A phenylalanine on a beta strand, its backbone open to pairing with another strand, marks this site on bacterial phosphopantetheine adenylyltransferase, an enzyme of coenzyme A synthesis.

Target sequence: MRSVIYPGNFDPITNGHLDIIQRATSAFDHVVVALTQNSSKTPTFSLEKRFELIQVCTSEFKNVEIDSFQGLLVDYAKSRHIKTILRGLRAISDFEYEFMMANMNRRIADDIETVFMMTRETNFYVSSKLVHEVARLGGNVESMVPKAVSEALSHLTKASN

Starting design, a 76-residue minibinder: NDQIQFLVAYKNIDGDDDGLPKFAHLIDDDGDGELDRWELYKVVDGELKLIKEGKASKDDKLAKRFRKSWDIIYNN

A model of the two together, with the target as the first chain:
């Protein structure tokens, strides 16, 4: 059985994240979308809301599990008996950081591999931060995020107006 | 039909250590679970630039290293 952990903040999940999850469900028998609790910043959505949004957006996939963790990613991977970590690469700025992290994780645990998937097409500039900024300014984010996320963001922007 | 490929990061992968990040596509062309070929890249100005490629079946240092990674990923 091929299993993979896809870690991230998912604050919120974007179409870039969902595309990677979809491709992961085809390449692996089991995909764990793992919400990290290591953020140093106050998240826009609560952990519970982020979990809920991922659940809604991935409900059609029979081989997706959603989890959360704190601490070192390699320790979490060992606790799950999963040896493969999935990361997305947008383009330009991600390579050096993800290269360093993947090699550090392999150094800590030599039986763990990190696999990367390039973000498709013109969406590689889409980030959770950009989504929030566009929504805050009254822009349409429907091309950037799943429908459930767009709806959740509209409720936040109504409160600020 | 259903090609499977993974991009994997490597440090000090055989040859010159120019300090640039190295990534390899590990490619199973027909989805049968066997690694068929690989493409080795370096990152230049935020883009992957192909520097080497080969068959996974070869008895060479790069192919052996890439098969090891494939075995971890695929037989997890």

All structures and outcomes here are model predictions, so experiments might tell a different story.

That phenylalanine is target F116, and the binder's first strand pairs with it. The binder's sheet also meets F95 and F99 on a target helix, while its own helix lies against target F28, T84, E113 and V115. Each trial starts from the best design so far, the parent sequence, and its swaps carry forward only if they improve on it.

Q: Is the V8R variant a weaker or stronger partner for the target?

A: Much weaker, the prediction says. Binder V8, on the first strand, only grazes target R106 and the stretch from E113 to F116. With arginine there, the binder cannot be placed reliably. A long, positive side chain may crowd the paired strands or repel R106.

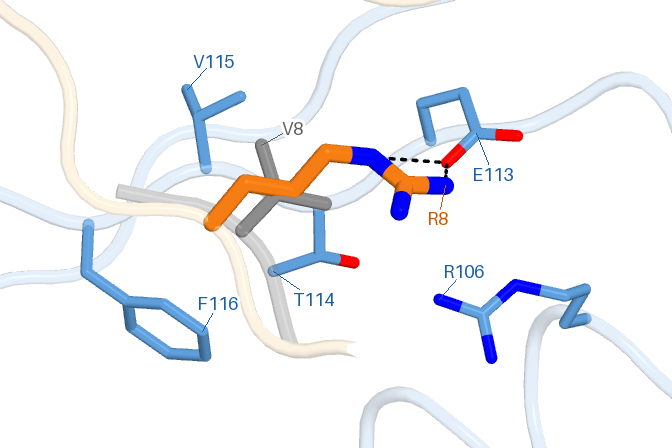
Binder swap V8R, with the old side chain in gray, the new one in orange, and target R106 and E113 to F116 in blue. Throughout, dashed lines are the polar contacts of just the one model drawn; the description keeps to bonds found in a majority of the models.

Q: I'm thinking about P21Q for the binder. Is it worth it?

A: Not for binding; little change is expected. Glutamine in this loop rests on target F99 just as proline does. Elsewhere binder Y74 gains a hydrogen bond to target R2, without evident benefit.

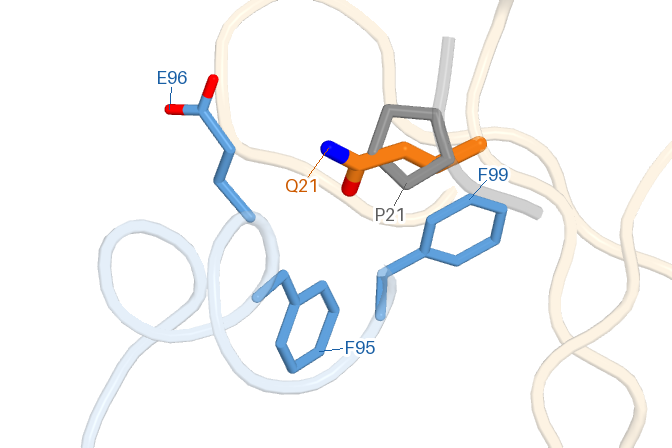
P21Q beside target F95, E96 and F99.

Q: I'd welcome your opinion on whether L7I pushes the binder's affinity up or down.

A: Down, as modelled. Either residue lies against target F116 and hydrogen-bonds to it, backbone to backbone. However, binder F23 loses touch with F116, while binder F6 picks up target M117. Isoleucine branches closer to the backbone, which may shift how the sheet sits.

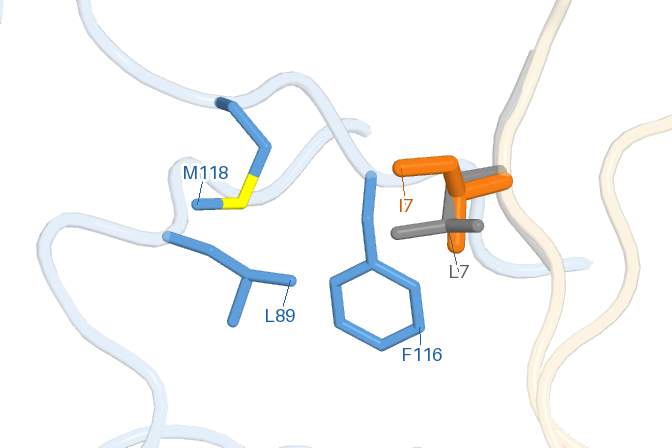
L7I with target L89, F116 and M118.

Q: After V43F, how well does this binder bind?

A: Better than before, by prediction, and the swap joins the parent sequence. Valine on the binder's third strand reaches only target F95, whereas phenylalanine also meets I92 and E96. The larger ring probably buries more of this partly hydrophobic helix face.

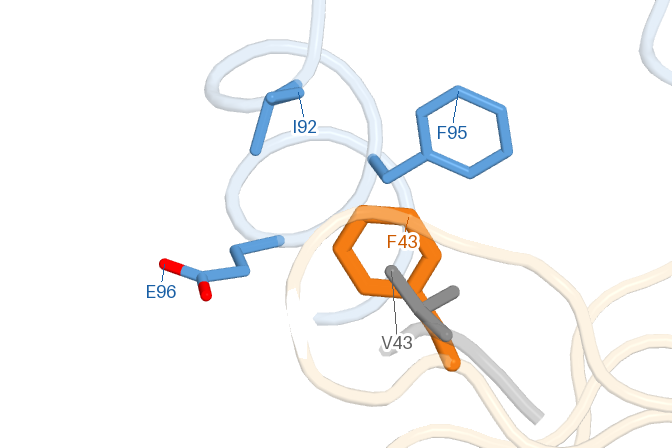
V43F next to target I92, F95 and E96.

Q: Does I72T weaken or strengthen binding to the target?

A: It greatly weakens predicted binding. On the binder's helix, I72 lies against target D111 and E113. Threonine keeps only E113, and binder S69 also stops packing against that glutamate. Even charged residues offer carbon surface, which a smaller, polar side chain probably covers poorly.

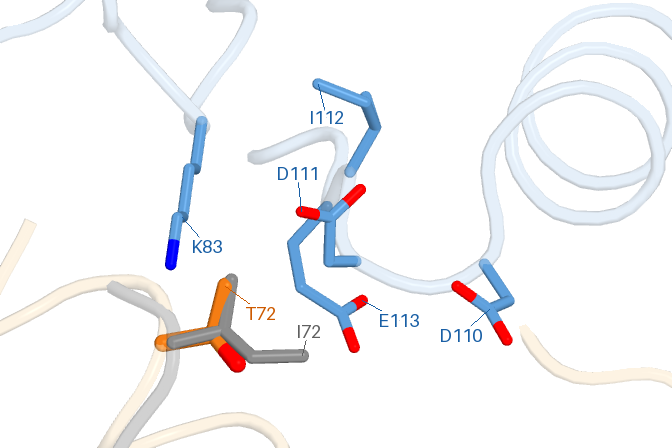
I72T amid target K83 and D110 to E113.

Q: Would you classify the variant with L7P and Y74F as affinity-enhancing, affinity-reducing or neutral?

A: Sharply affinity-reducing in the model, which finds no dependable arrangement for the complex. In the parent sequence, L7 pairs with the backbone of target F116, and Y74 on the helix touches and hydrogen-bonds to target R2. Proline lacks the amide hydrogen used in strand pairing, and phenylalanine lacks tyrosine's hydroxyl. Either could contribute, and this trial cannot separate them.

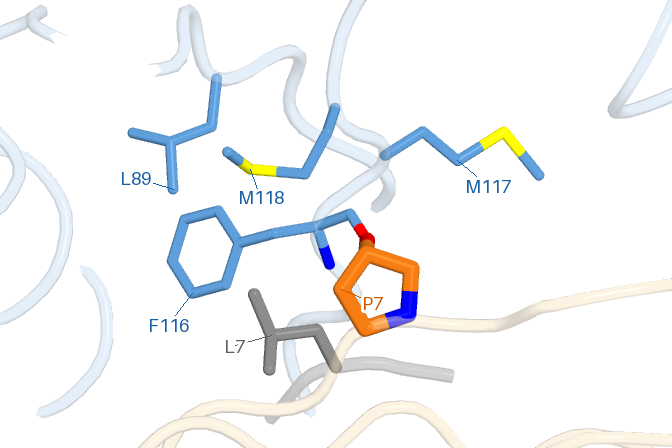
L7P with target L89 and F116 to M118.

Q: Is the P21M variant a weaker or stronger partner for the target?

A: Stronger, it appears from the prediction, so M21 is carried forward. Proline touches only target F99, while methionine stretches across F95, E96 and F99, though binder F43 gives up E96. Since glutamine brings no gain here, length probably helps only when it comes with hydrophobic character.

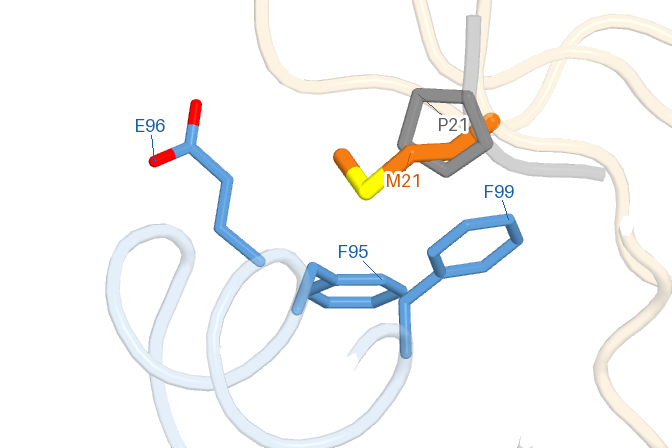
P21M alongside target F95, E96 and F99.

Q: Is A9V worth making in the binder?

A: Probably not; binding is predicted to fall steeply. Valine on the first strand retains alanine's contacts with target F99 and F116 and its backbone hydrogen bond to R106. But binder F23 parts from target F116, binder L48 from target F95, and the backbone of binder K11 loses a hydrogen bond to target N103. The extra bulk may wedge the surfaces apart.

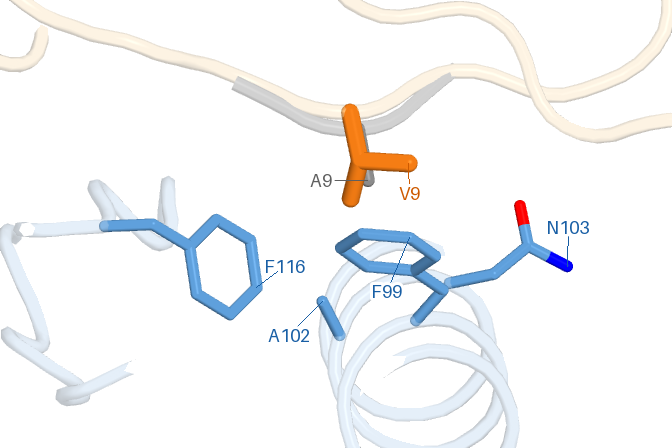
A9V among target F99, A102, N103 and F116.

Q: In your opinion, does F23S push affinity up or down?

A: Down, according to the model. From the binder's second strand, F23 nestles among target F95, F99 and F116, whereas serine reaches only F99. Binder A9, M21 and I73 also lose their hold on target F116, F95 and E113, respectively. The ring seems to knit this aromatic cluster together.

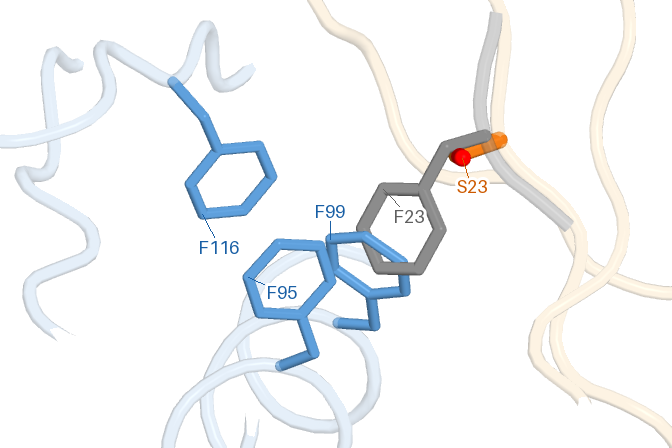
F23S facing target F95, F99 and F116.

Q: How well does the binder bind after I73Q?

A: Far less well than before, by prediction. I73 extends from the binder's helix to target F28, T84, E113 and V115, and the glutamine variant has no trustworthy docked position. Burying a polar amide against the phenylalanine and valine is probably costly.

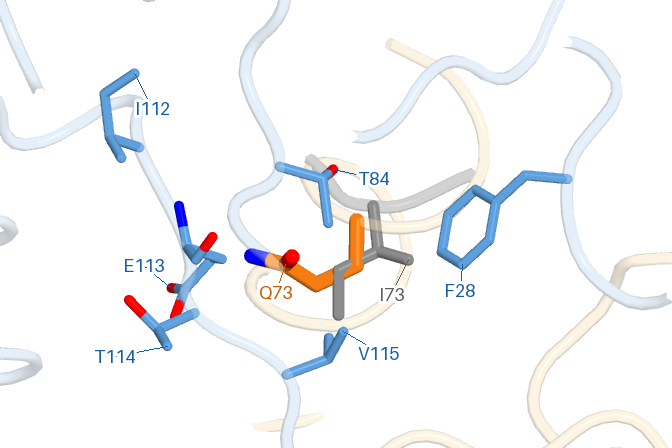
The I73Q variant laid onto the earlier design's pose, near target F28, T84, E113 and V115.

Q: Does L7G weaken or strengthen binding?

A: It weakens computed binding severely. Glycine keeps the backbone hydrogen bond to target F116 but has no side chain to lay against it. Binder A9 also leaves F116, binder M21 leaves target F95, and binder K11 loses its bond to target N103. Strand pairing alone seems insufficient, and glycine may also loosen the strand.

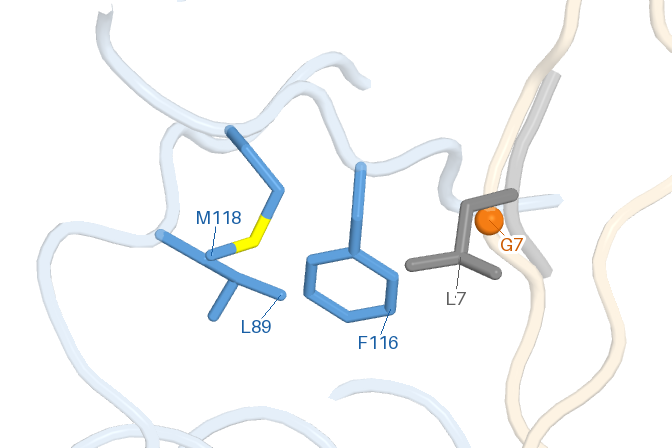
L7G near target L89, F116 and M118.

Q: Is the F23N variant affinity-enhancing, affinity-reducing or neutral toward the target?

A: Strongly affinity-reducing, as predicted. The ring that meets target F95, F99 and F116 is gone, and no convincing complex emerges. Like serine, asparagine is probably too small and polar for these neighbours, though the contacts do not explain why it fares worse.

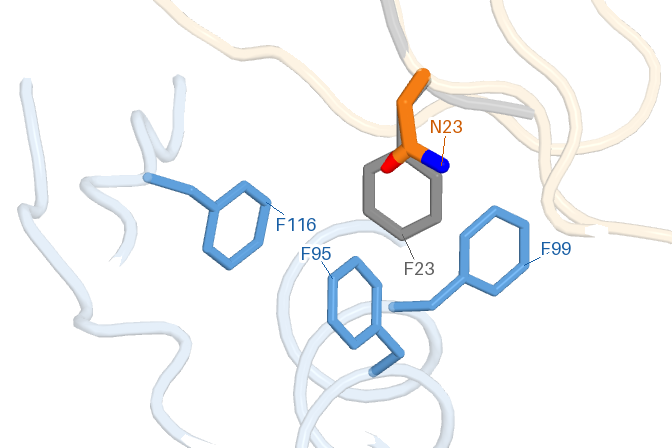
The F23N variant overlaid on the earlier design's pose, with target F95, F99 and F116.

Q: Does I72V make the binder a weaker or stronger partner?

A: Weaker, the model suggests. In the current parent sequence, I72 covers target D111, I112 and E113, while valine touches K83 and E113. The setback is milder than with the similarly sized threonine, which suggests that both reach and hydrophobicity count here.

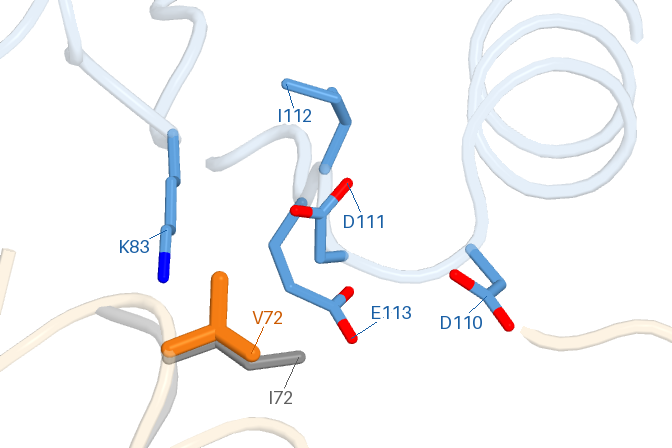
I72V beside target K83 and D110 to E113.

Q: I'm thinking about K11E together with Y74R. Worth it?

A: Probably, yes. A gain in binding is predicted, and both swaps enter the parent sequence. In the binder's loop, E11 trades lysine's backbone hydrogen bond to target N103 for packing against it, and forms a salt bridge with target R107. On the helix, R74 rests on target R2 as tyrosine does, now with a backbone hydrogen bond, and adds a hydrogen bond to the backbone of target A27. The new polar links may outweigh the like charges of R74 and R2, but neither swap can be credited alone.

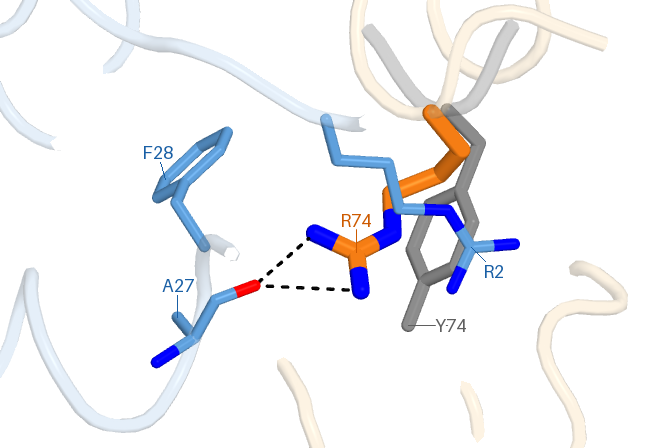
Y74R with target R2, A27 and F28.

Q: Would you say N76D moves affinity up or down?

A: Neither direction, it seems from the prediction, so N76 stays. The binder's last residue goes from brushing target R2 to leaning on target M1. Contacts between chain ends are often mobile, which may be why this matters little.

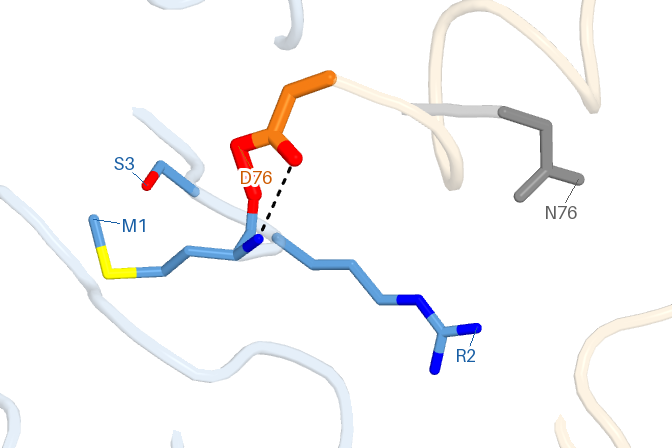
N76D near target M1, R2 and S3, with the old binder laid onto the new pose.

Q: After F23M, how well does this binder bind?

A: Less well than before, the model predicts. Methionine holds on to target F95 but not F99 or F116, and binder A9 also slips off F116. Hydrophobicity alone apparently cannot replace a broad, flat ring here.

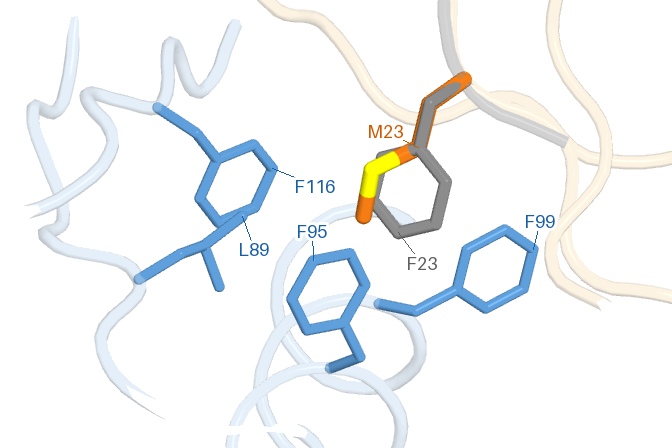
F23M among target L89, F95, F99 and F116.

Q: Does G33W weaken or strengthen binding to the target?

A: Neither; predicted binding is about steady, and G33 remains. This loop glycine hardly reaches target R2, while tryptophan settles against it. Meanwhile binder R74 loses both its packing and its like-charge approach to R2, and binder A9 leaves target F116. The gains and losses may cancel.

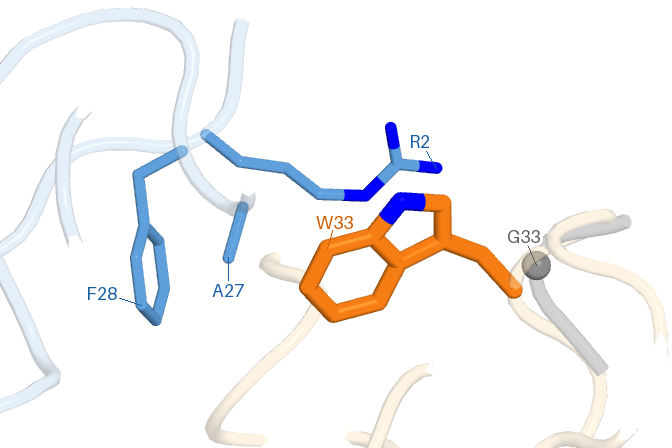
G33W next to target R2, A27 and F28.

Q: How would you classify M21W plus L48M: affinity-enhancing, affinity-reducing or neutral?

A: Affinity-reducing, by computation. Tryptophan in the loop meets the same target F95, E96 and F99 as methionine, and position 48, on the binder's fourth strand, still touches F95. Binder E11 even gains a backbone hydrogen bond to target N103. These contacts do not explain the decline, and it cannot be assigned to either swap.

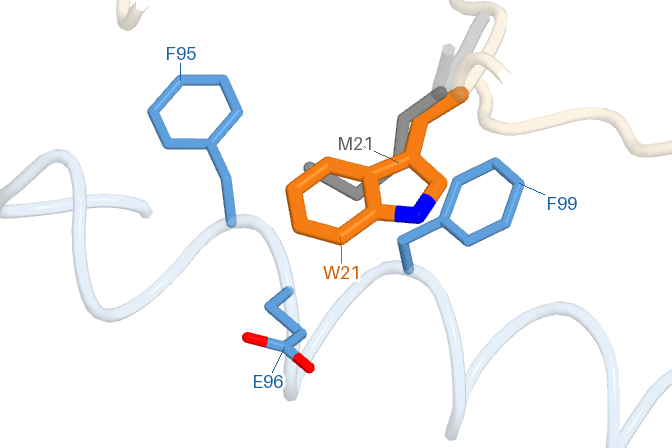
M21W against target F95, E96 and F99.

Q: Is the L7F variant a weaker or stronger partner for the target?

A: Apparently neither, as modelled, so L7 is retained. Phenylalanine preserves the backbone bond and packing with target F116 and also reaches M118. Binder F6 gains target M117, while binder A9 loses F116. Set beside isoleucine and glycine, this suggests that position 7 suits a sizeable hydrophobic side chain that does not branch at its first carbon.

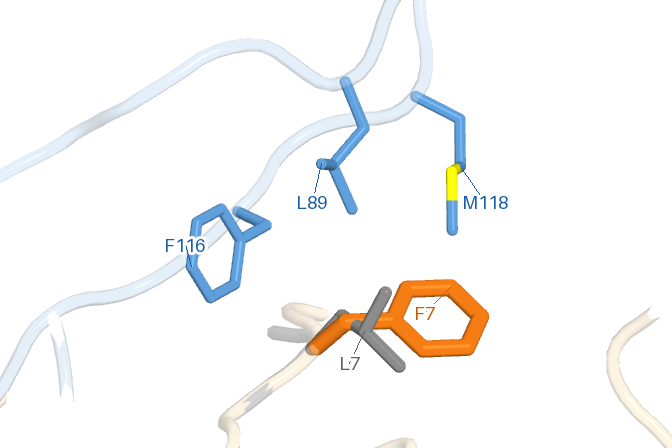
L7F alongside target L89, F116 and M118.

The best design overall carries K11E, P21M, V43F and Y74R. It is predicted to bind far better than the starting design, and its interface is modelled with confidence.

Final sequence: NDQIQFLVAYENIDGDDDGLMKFAHLIDDDGDGELDRWELYKFVDGELKLIKEGKASKDDKLAKRFRKSWDIIRNN

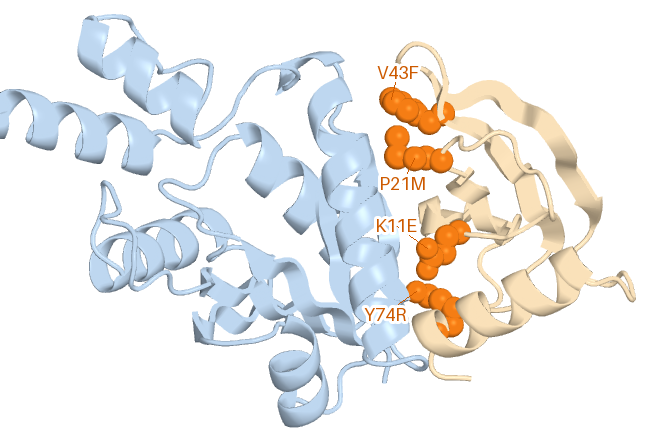
The whole final complex, with the target in pale blue, the binder in pale orange and the side chains that differ from the start as orange spheres.

The predictions favor a binder that pairs a strand with target F116, using leucine or phenylalanine at binder position 7 and a small alanine at 9. Around target F95 and F99 they favor broad hydrophobic cover, from phenylalanines at binder positions 23 and 43 and methionine at 21. On the binder's helix, isoleucine does best among the residues tried at 72 and 73, lying along target E113, with 73 also reaching F28 and V115. At the rim, binder E11 near target R107 and binder R74 near target A27 are favored as a pair.

The predictions argue against arginine at binder position 8, added bulk at 9, glycine or isoleucine at 7, and losing the ring at 23. They also disfavor a shorter side chain at 72 and a polar one at 72 or 73. Proline at 7 is suspect on chemical grounds, though it is never tried alone. Extra packing on target M1 or R2, from binder position 76 or 33, brings no expected gain.